Student: An exposed methionine sits beside a largely hydrophobic patch on this target, a transferase from Bacillales. What does a nanobody need to fit there?

Target sequence: MIYNFEGQKPDVHESVYLAPNTYIIGNVKLEADVSIWFNSVLRGDNDSIKIGTGTNVQEGTMIHVDEGYPVTIGQNVTIGHNCVIHGCTIEDGALIGMGAIILNGAQIKAGAVIAAGAVVGENKVIEGNMLAAGVPARTLKPVQEELQERILGGAEFYRKNALKFRRAGIL

Starting nanobody: QVQLQESGGGLVQAGGSLRLSCVASGRPISALVMVWFRQAPGKERKFVAAIQNEETVYAESVKGRFTISRDNAKNTVHLQMNSLKPEDTAVYYCHSVDLETEEAYWGKGTQVTVSS

Modelled complex:
Amino acid sequence: MIYNFEGQKPDVHESVYLAPNTYIIGNVKLEADVSIWFNSVLRGDNDSIKIGTGTNVQEGTMIHVDEGYPVTIGQNVTIGHNCVIHGCTIEDGALIGMGAIILNGAQIKAGAVIAAGAVVGENKVIEGNMLAAGVPARTLKPVQEELQERILGGAEFYRKNALKFRRAGIL
Amino acid sequence: QVQLQESGGGLVQAGGSLRLSCVASGRPISALVMVWFRQAPGKERKFVAAIQNEETVYAESVKGRFTISRDNAKNTVHLQMNSLKPEDTAVYYCHSVDLETEEAYWGKGTQVTVSS
Repeated sequence: MIYNFEGQKPDVHESVYLAPNTYIIGNVKLEADVSIWFNSVLRGDNDSIKIGTGTNVQEGTMIHVDEGYPVTIGQNVTIGHNCVIHGCTIEDGALIGMGAIILNGAQIKAGAVIAAGAVVGENKVIEGNMLAAGVPARTLKPVQEELQERILGGAEFYRKNALKFRRAGIL
Repeated sequence: QVQLQESGGGLVQAGGSLRLSCVASGRPISALVMVWFRQAPGKERKFVAAIQNEETVYAESVKGRFTISRDNAKNTVHLQMNSLKPEDTAVYYCHSVDLETEEAYWGKGTQVTVSS
């Protein structure tokens, strides 16, 4: 469902896949080939949410903002199941592991991997192409080549899978 | 399957204290990330605190006033809330993600009301 809020209308590119039971509210921009999967909520009521081309937001993820803390997500980012994405920046090609919590002012640099269940604290910066894990999240090591390849393949998988679900009429 | 049950909410005057509990079943809490969220009337759920093993993270709004801890023997996580303010009024939810099953769990919540 797409909702206007206080004069702000979501700007959703025609190629975007929105699965059933998704909520896109207010100041939200979804670029080409973005997919938003079942039970996810994107609420751009206090500031903006912008999601770049080819990014997938998996089932049950909540994206919200505070005034002065917009959400900006780059291209070909994978946001795993049941994440809490709040007032942060996530750059191109990053992977946010399922159940991760990313807090206001955090910056996830390009190609970084946030392990499942990690909590990235307010204003924390995770360096590009690094794996971070834990509570609080800490940088552990560079992203391994095998993982880089799986991340690239995963984003493409979701793009193709969104096309399959759209063709099946699951809207 | 994990089930989460919160308790310990109630009415308290500003400056007072409360201790919330969340009892988990189905999995040892030592194997989970345990999180407290809160939802004020008409607002979204907001992060409060998280604990994994001995490591903790707090929202800036509660640092120095709230303490998250766990009791593995009772499979319980606690939130000790001191120096309460009217803006702490909310339903407090226990939350966890089981990393083996990739499932998320939410408790039903417990109401905290701080009167001025």

Tutor: Every structure and effect here is predicted, with no binding measurements involved. The nanobody's CDR3 covers that methionine, M98, while CDR2 meets target V119, V135 and P136. Framework residues F37 and F47 lie against target I101.

Student: Take A to V at position 50, Q to L at 52 and V to L at 97. Binder A50 grazes target V119 and V135, Q52 rests on target V135, and V97 on target M98 and G99. Would weaker binding be expected?

Tutor: Yes, much weaker binding is predicted. No reliable pose emerges, so crowding by the larger side chains at 50 and 97 is only a guess.

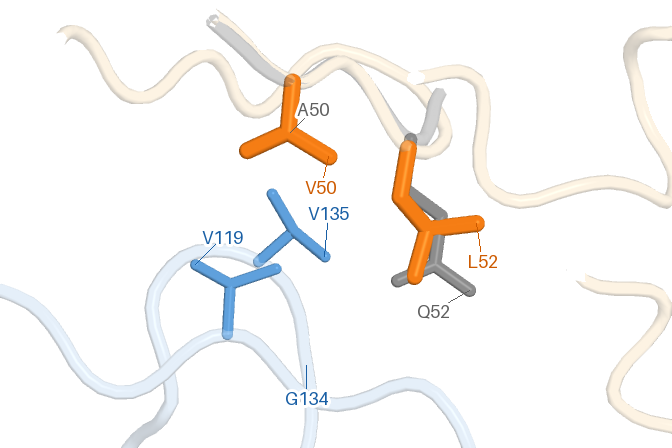
Q to L at 52 and A to V at 50 are overlaid on the earlier pose, old side chains gray, new ones orange, and target V119, G134 and V135 blue. In every panel, a dashed line is a polar contact in that particular model; a bond that most other predictions lack is treated as absent in the text.

Student: Consider E to D at position 55, V to L at 57 and A to V at 104. In order, the old residues form a salt bridge with target R138, cover target V119, V135 and P136, and meet target N82. Which is predicted to bind more tightly, variant or start?

Tutor: The variant, by prediction, and it becomes the working design. D55 loses the salt bridge, only brushing target V135 and R138. L57 lies against target V119, G121 and P136, and V104 stays on target N82. Fuller hydrophobic packing may outweigh the lost charge pair, though no substitution is isolated.

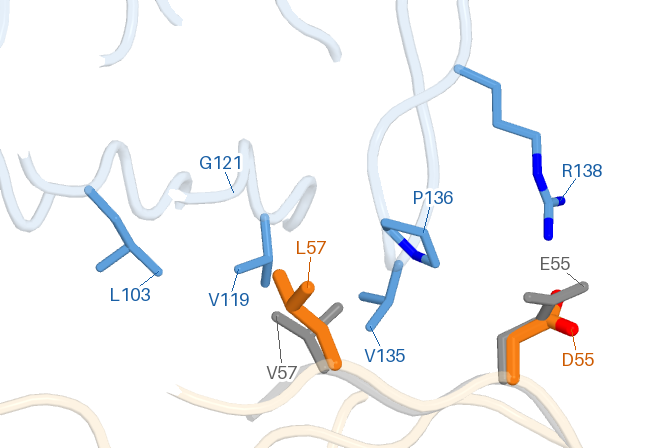
V to L at 57 and E to D at 55 appear with target V119, G121, P136 and R138.

Student: Now D to V at position 55, T to F at 56 and L to F at 57. D55 and L57 have those contacts, and T56 skims target V135 and P136. Might this be expected to bind more poorly?

Tutor: Yes, far poorer binding is expected. Its placement is uncertain; perhaps adjacent aromatic rings are too bulky beside target P136.

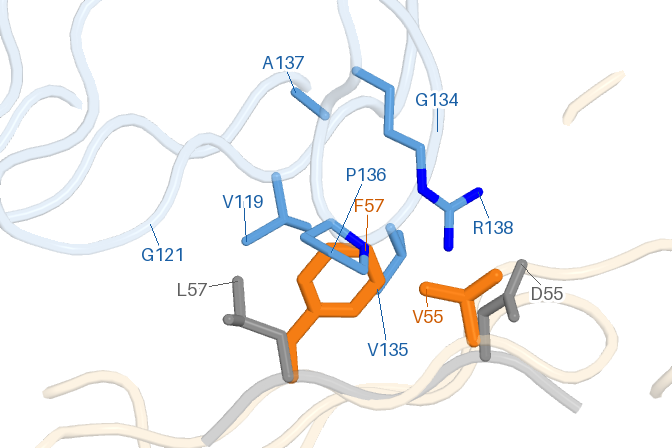
L to F at 57 and D to V at 55 are overlaid on the earlier pose near target V119, P136 and R138.

Student: Which way does computed affinity shift with A to V at position 50, D to N at 55 and L to P at 99? A50 and D55 graze target V135, while L99 rests on target A116.

Tutor: Predicted affinity drops sharply, with no dependable pose. Proline restricts the backbone and could distort CDR3, although V50 is also suspect, having appeared in an earlier loss.

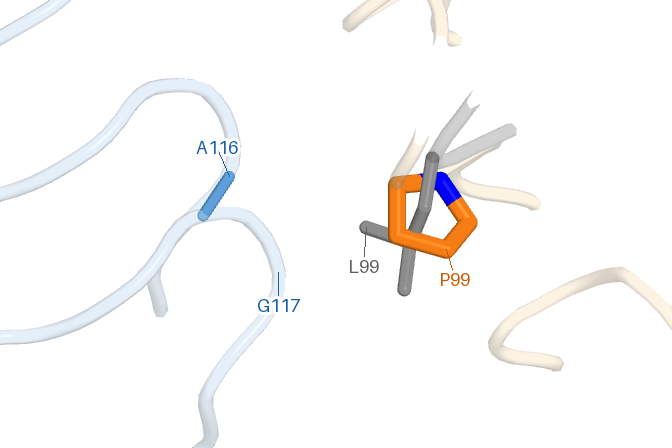
L to P at 99 is overlaid on the earlier pose beside target A116 and G117.

Student: Are I to T at position 51, E to Q at 102 and V to I at 104 likely to hurt? I51 skims target V135, E102 lies on target M98, and V104 on target N82.

Tutor: Yes, they are predicted to hurt. Those contacts persist, Q102 also reaches target A116, and binder Q52 gains a hydrogen bond to the backbone of target V135. The contacts don't explain the loss.

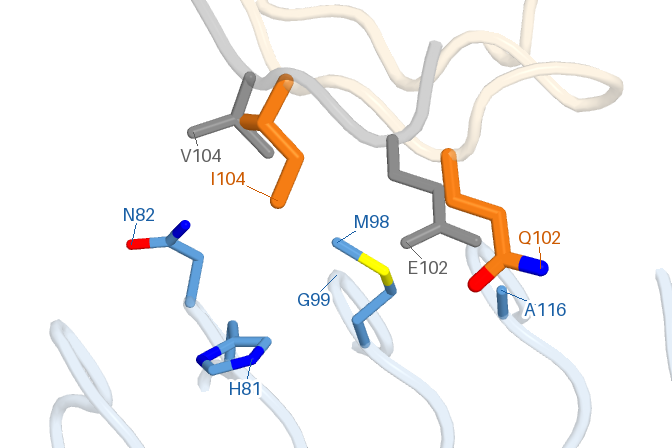
E to Q at 102 and V to I at 104 appear with target N82, M98 and A116.

Student: Take A to L at position 50, T to K at 56 and A to I at 59. A50 and T56 lightly touch target V135, and A59 grazes target E122. Is this variant expected to bind less well?

Tutor: Yes, a large loss is predicted, and the pose is unresolved. A light contact may not mean there is room for a longer side chain.

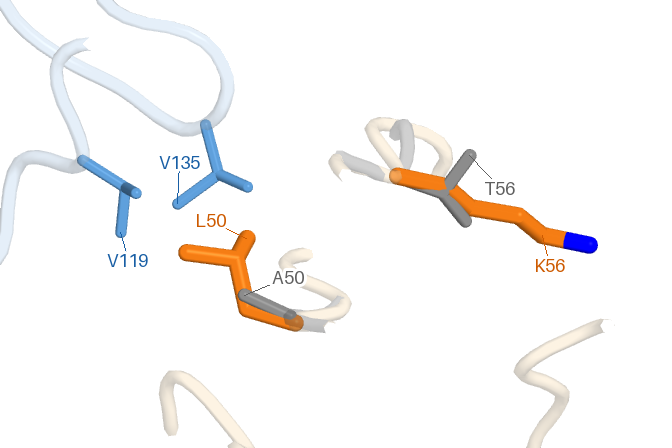
A to L at 50 and T to K at 56 are overlaid on the earlier pose near target V119 and V135.

Student: Consider D to L at position 55, L to P at 57 and L to F at 99. D55 brushes target R138, L57 covers target P136, and L99 meets target A116. Which design is modelled as binding more tightly?

Tutor: The working design, by a wide predicted margin. The variant has no trustworthy pose. Proline may both remove leucine's packing and disturb the local backbone.

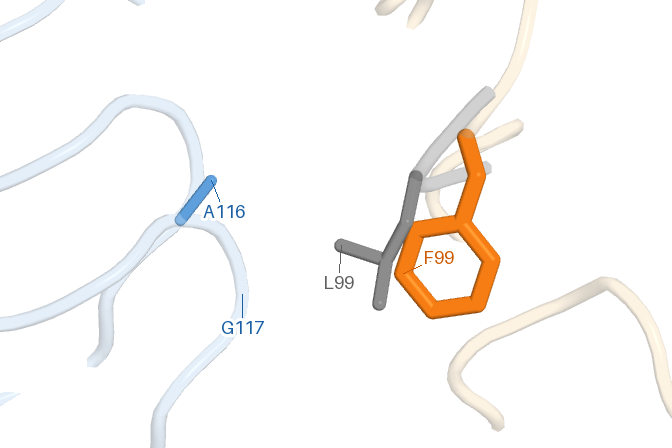
L to F at 99 is overlaid on the earlier pose beside target A116 and G117.

Student: Now T to G at position 56, V to T at 97 and E to L at 102. T56 skims target V135 and P136; the others lie against target M98. Might poorer binding be expected?

Tutor: Yes, it is expected to be much poorer, with no clear placement. Threonine would bring a hydroxyl against the nonpolar methionine, and glycine may loosen CDR2.

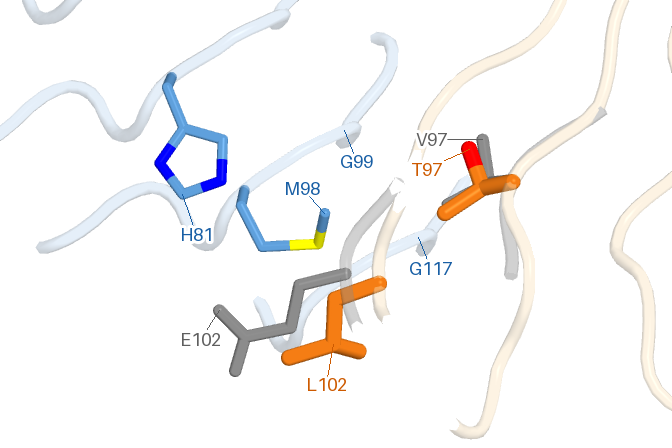
E to L at 102 and V to T at 97 are overlaid on the earlier pose near target M98 and G99.

Student: Predict the affinity shift for A to Y at position 50, E to L at 102 and V to H at 104. A50 grazes target V119, E102 meets target M98, and V104 target N82.

Tutor: Steeply downward, in the prediction. No contacts can be trusted, but tyrosine plausibly overfills the space alanine occupies.

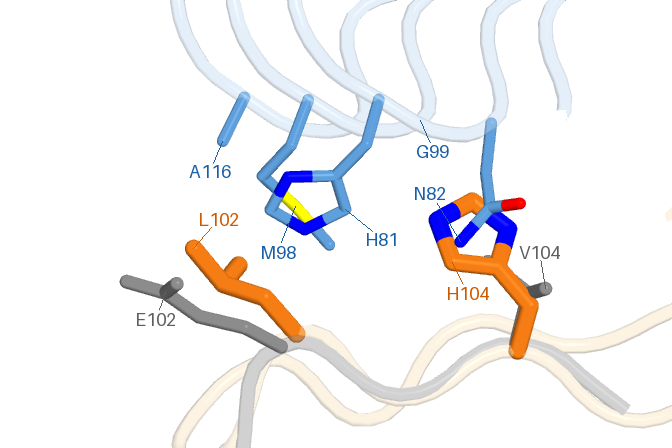
V to H at 104 and E to L at 102 are overlaid on the earlier pose near target N82 and M98.

Student: Could A to V at position 31, E to M at 102 and V to A at 104 hurt? A31 has no steady contact; the others rest on target M98 and N82, respectively.

Tutor: Yes, the predicted harm is large and the pose doubtful. Alanine may give up packing at 104, or glutamate may suit 102 better than a nonpolar residue.

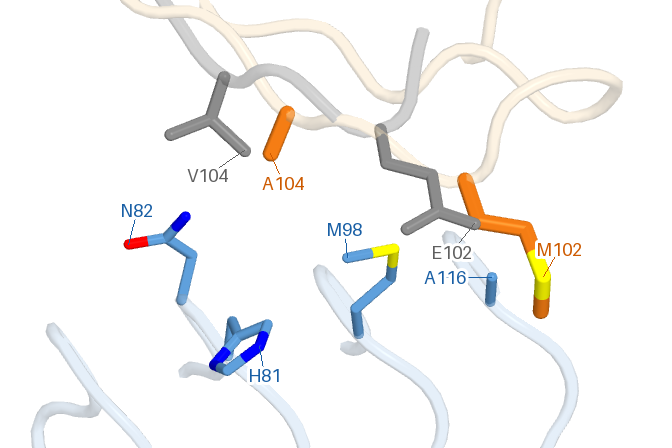
E to M at 102 and V to A at 104 appear with target N82 and M98.

Student: Take V to I at position 35, L to M at 57 and V to I at 104. V35 sits on target I101, L57 on target V119, G121 and P136, and V104 on target N82. Would this be expected to bind less well?

Tutor: Yes, far weaker binding is predicted, without a settled pose. All three remain hydrophobic, so shape may matter. I104 now appears in two losses, though never alone.

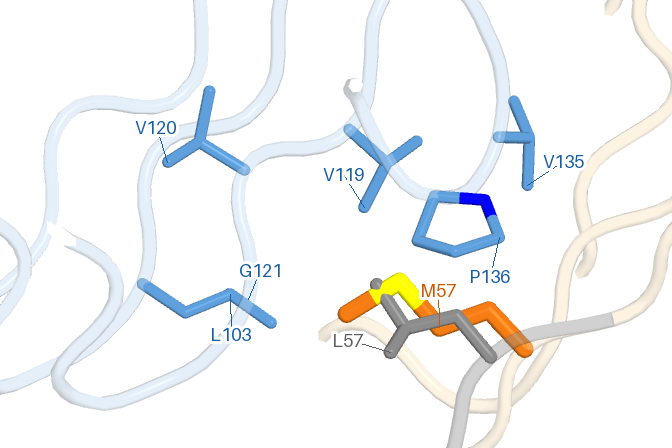
L to M at 57 appears with target V119, G121 and P136.

Student: Consider A to D at position 50, T to S at 56 and V to T at 104. A50 and T56 brush target V135, and V104 meets target N82. Which design is expected to bind more tightly?

Tutor: The working design is predicted to, by far. The variant cannot be placed reliably; burying aspartate's charge beside the target's valines would probably be costly.

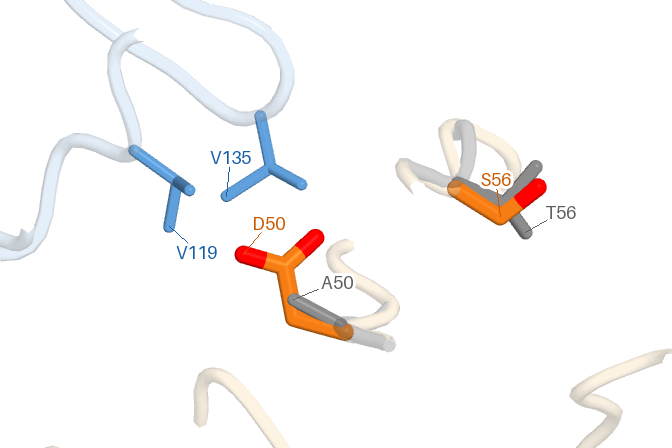
A to D at 50 and T to S at 56 are overlaid on the earlier pose near target V119 and V135.

Student: Now Q to Y at position 52, T to L at 56 and E to W at 102. Q52 rests on target V135, T56 skims it, and E102 covers target M98. Might this be predicted to bind more poorly?

Tutor: Yes, much poorer binding is expected. With no convincing pose, I can only suggest that these surfaces lack room for so much bulk.

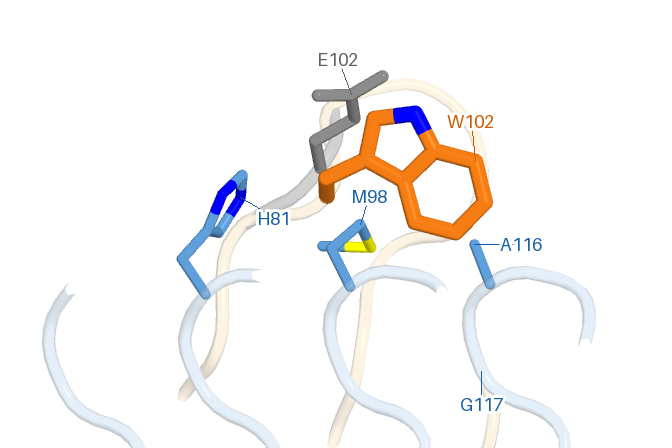
E to W at 102 is overlaid on the earlier pose near target H81, M98 and A116.

Student: Where does modelled affinity go with D to E at position 55, L to H at 57 and E to I at 102? D55 grazes target R138, L57 covers target V119 and P136, and E102 meets target M98.

Tutor: Predicted affinity falls a long way, leaving the pose uncertain. Restoring E55 doesn't rescue this combination, and polar histidine may suit the hydrophobic patch poorly.

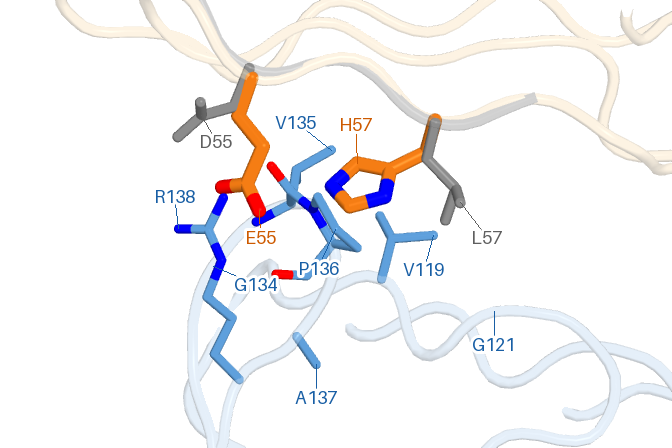
L to H at 57 and D to E at 55 are overlaid on the earlier pose near target V119, P136 and R138.

Student: Are V to L at position 33, L to I at 57 and A to I at 59 likely to hurt? V33 brushes target G117 and V135, L57 covers target P136, and A59 grazes target E122.

Tutor: Yes, badly, the prediction says, and no firm pose results. Isoleucine branches closer to the backbone than leucine and may fit differently, or positions 33 and 59 may become crowded.

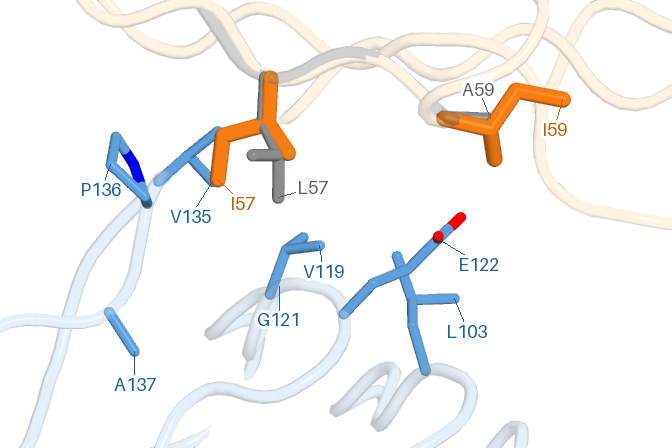
L to I at 57 and A to I at 59 are overlaid on the earlier pose near target V119, E122 and P136.

Student: Take V to F at position 35, V to A at 97 and L to Q at 99. The old residues rest on target I101, M98 and A116, respectively. Is binding expected to weaken?

Tutor: Yes, a large loss is predicted, with unreliable contacts. Phenylalanine may collide with target I101, while alanine could leave a gap at target M98.

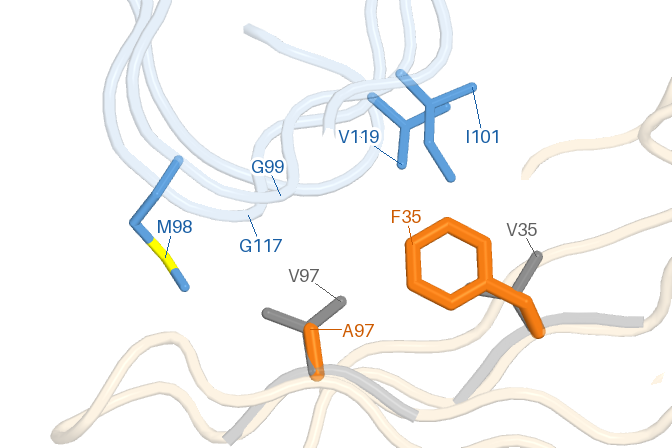
V to A at 97 and V to F at 35 are overlaid on the earlier pose near target M98 and I101.

Student: Consider D to S at position 55, A to S at 59 and T to A at 101. D55 skims target V135 and R138, A59 grazes target E122, and binder T101 has no steady contact. Which design has the tighter computed binding?

Tutor: The variant is predicted to bind more tightly, and all three substitutions carry forward. S55 brushes target V135, S59 still grazes target E122, and A101 makes no lasting contact. Small polar serines may suit the interface rim, but the contacts don't explain the gain.

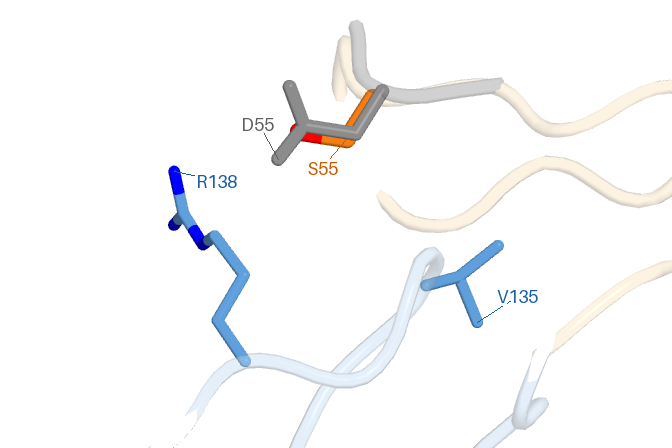
D to S at 55 appears with target V135 and R138.

Student: Now A to V at position 31, L to T at 99 and E to K at 103. A31 has no steady contact, L99 rests on target A116, and E103 skims target M98. Might predicted binding be poorer?

Tutor: No, far better binding is expected, making this the working design. T99 keeps target A116, K103 skims target M98, and V31 still lacks a steady partner. Binder V33 now settles against target G117. The smaller threonine may let the loops seat closer, though the charge reversal or V31 could also contribute.

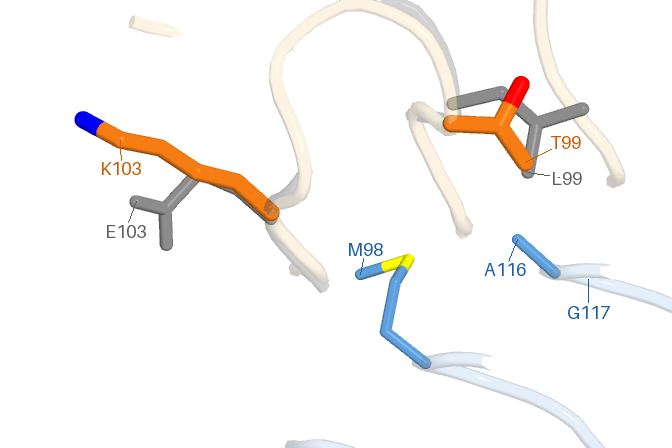
L to T at 99 and E to K at 103 appear with target M98, A116 and G117.

Student: Which design is best overall?

Tutor: That one, with a confidently modelled interface and far better predicted binding than the start. It carries V31, S55, L57, S59, T99, A101, K103 and V104.

Final sequence: QVQLQESGGGLVQAGGSLRLSCVASGRPISVLVMVWFRQAPGKERKFVAAIQNESTLYSESVKGRFTISRDNAKNTVHLQMNSLKPEDTAVYYCHSVDTEAEKVYWGKGTQVTVSS

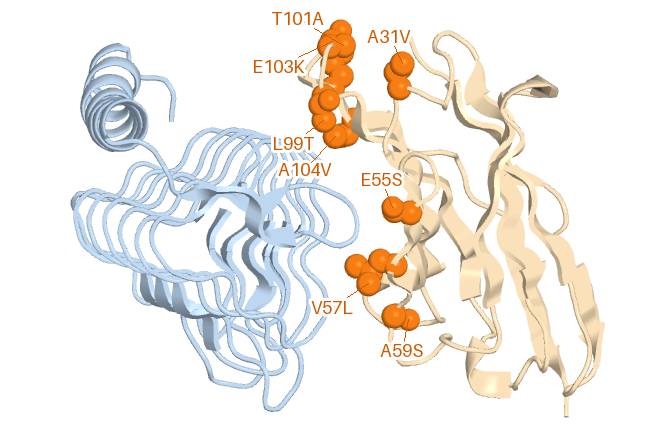
The whole final complex shows the target in pale blue, the binder in pale orange, and side chains differing from the start as orange spheres.

Student: What does this target want from a binder?

Tutor: The predictions favor a closely fitted hydrophobic center: binder V35 and F37 on target I101, F47 on target L103 and V119, L57 on target V119 and P136, and V97 on target M98 and G99. Compact V33, T99 and V104 meet target G117, A116 and N82, with Q52 on target V135 and W106 on target M62. In the unvaried framework, E44 hydrogen-bonds to target H64 and H86, and K46 pairs with target D66.

Because substitutions come in groups, single-position advice is tentative. The predictions favor small residues at binder positions 55 and 59, and keeping A50, T56 and E102. They disfavor proline at 57 or 99, new aromatic rings at the interface, and anything larger than alanine at 50.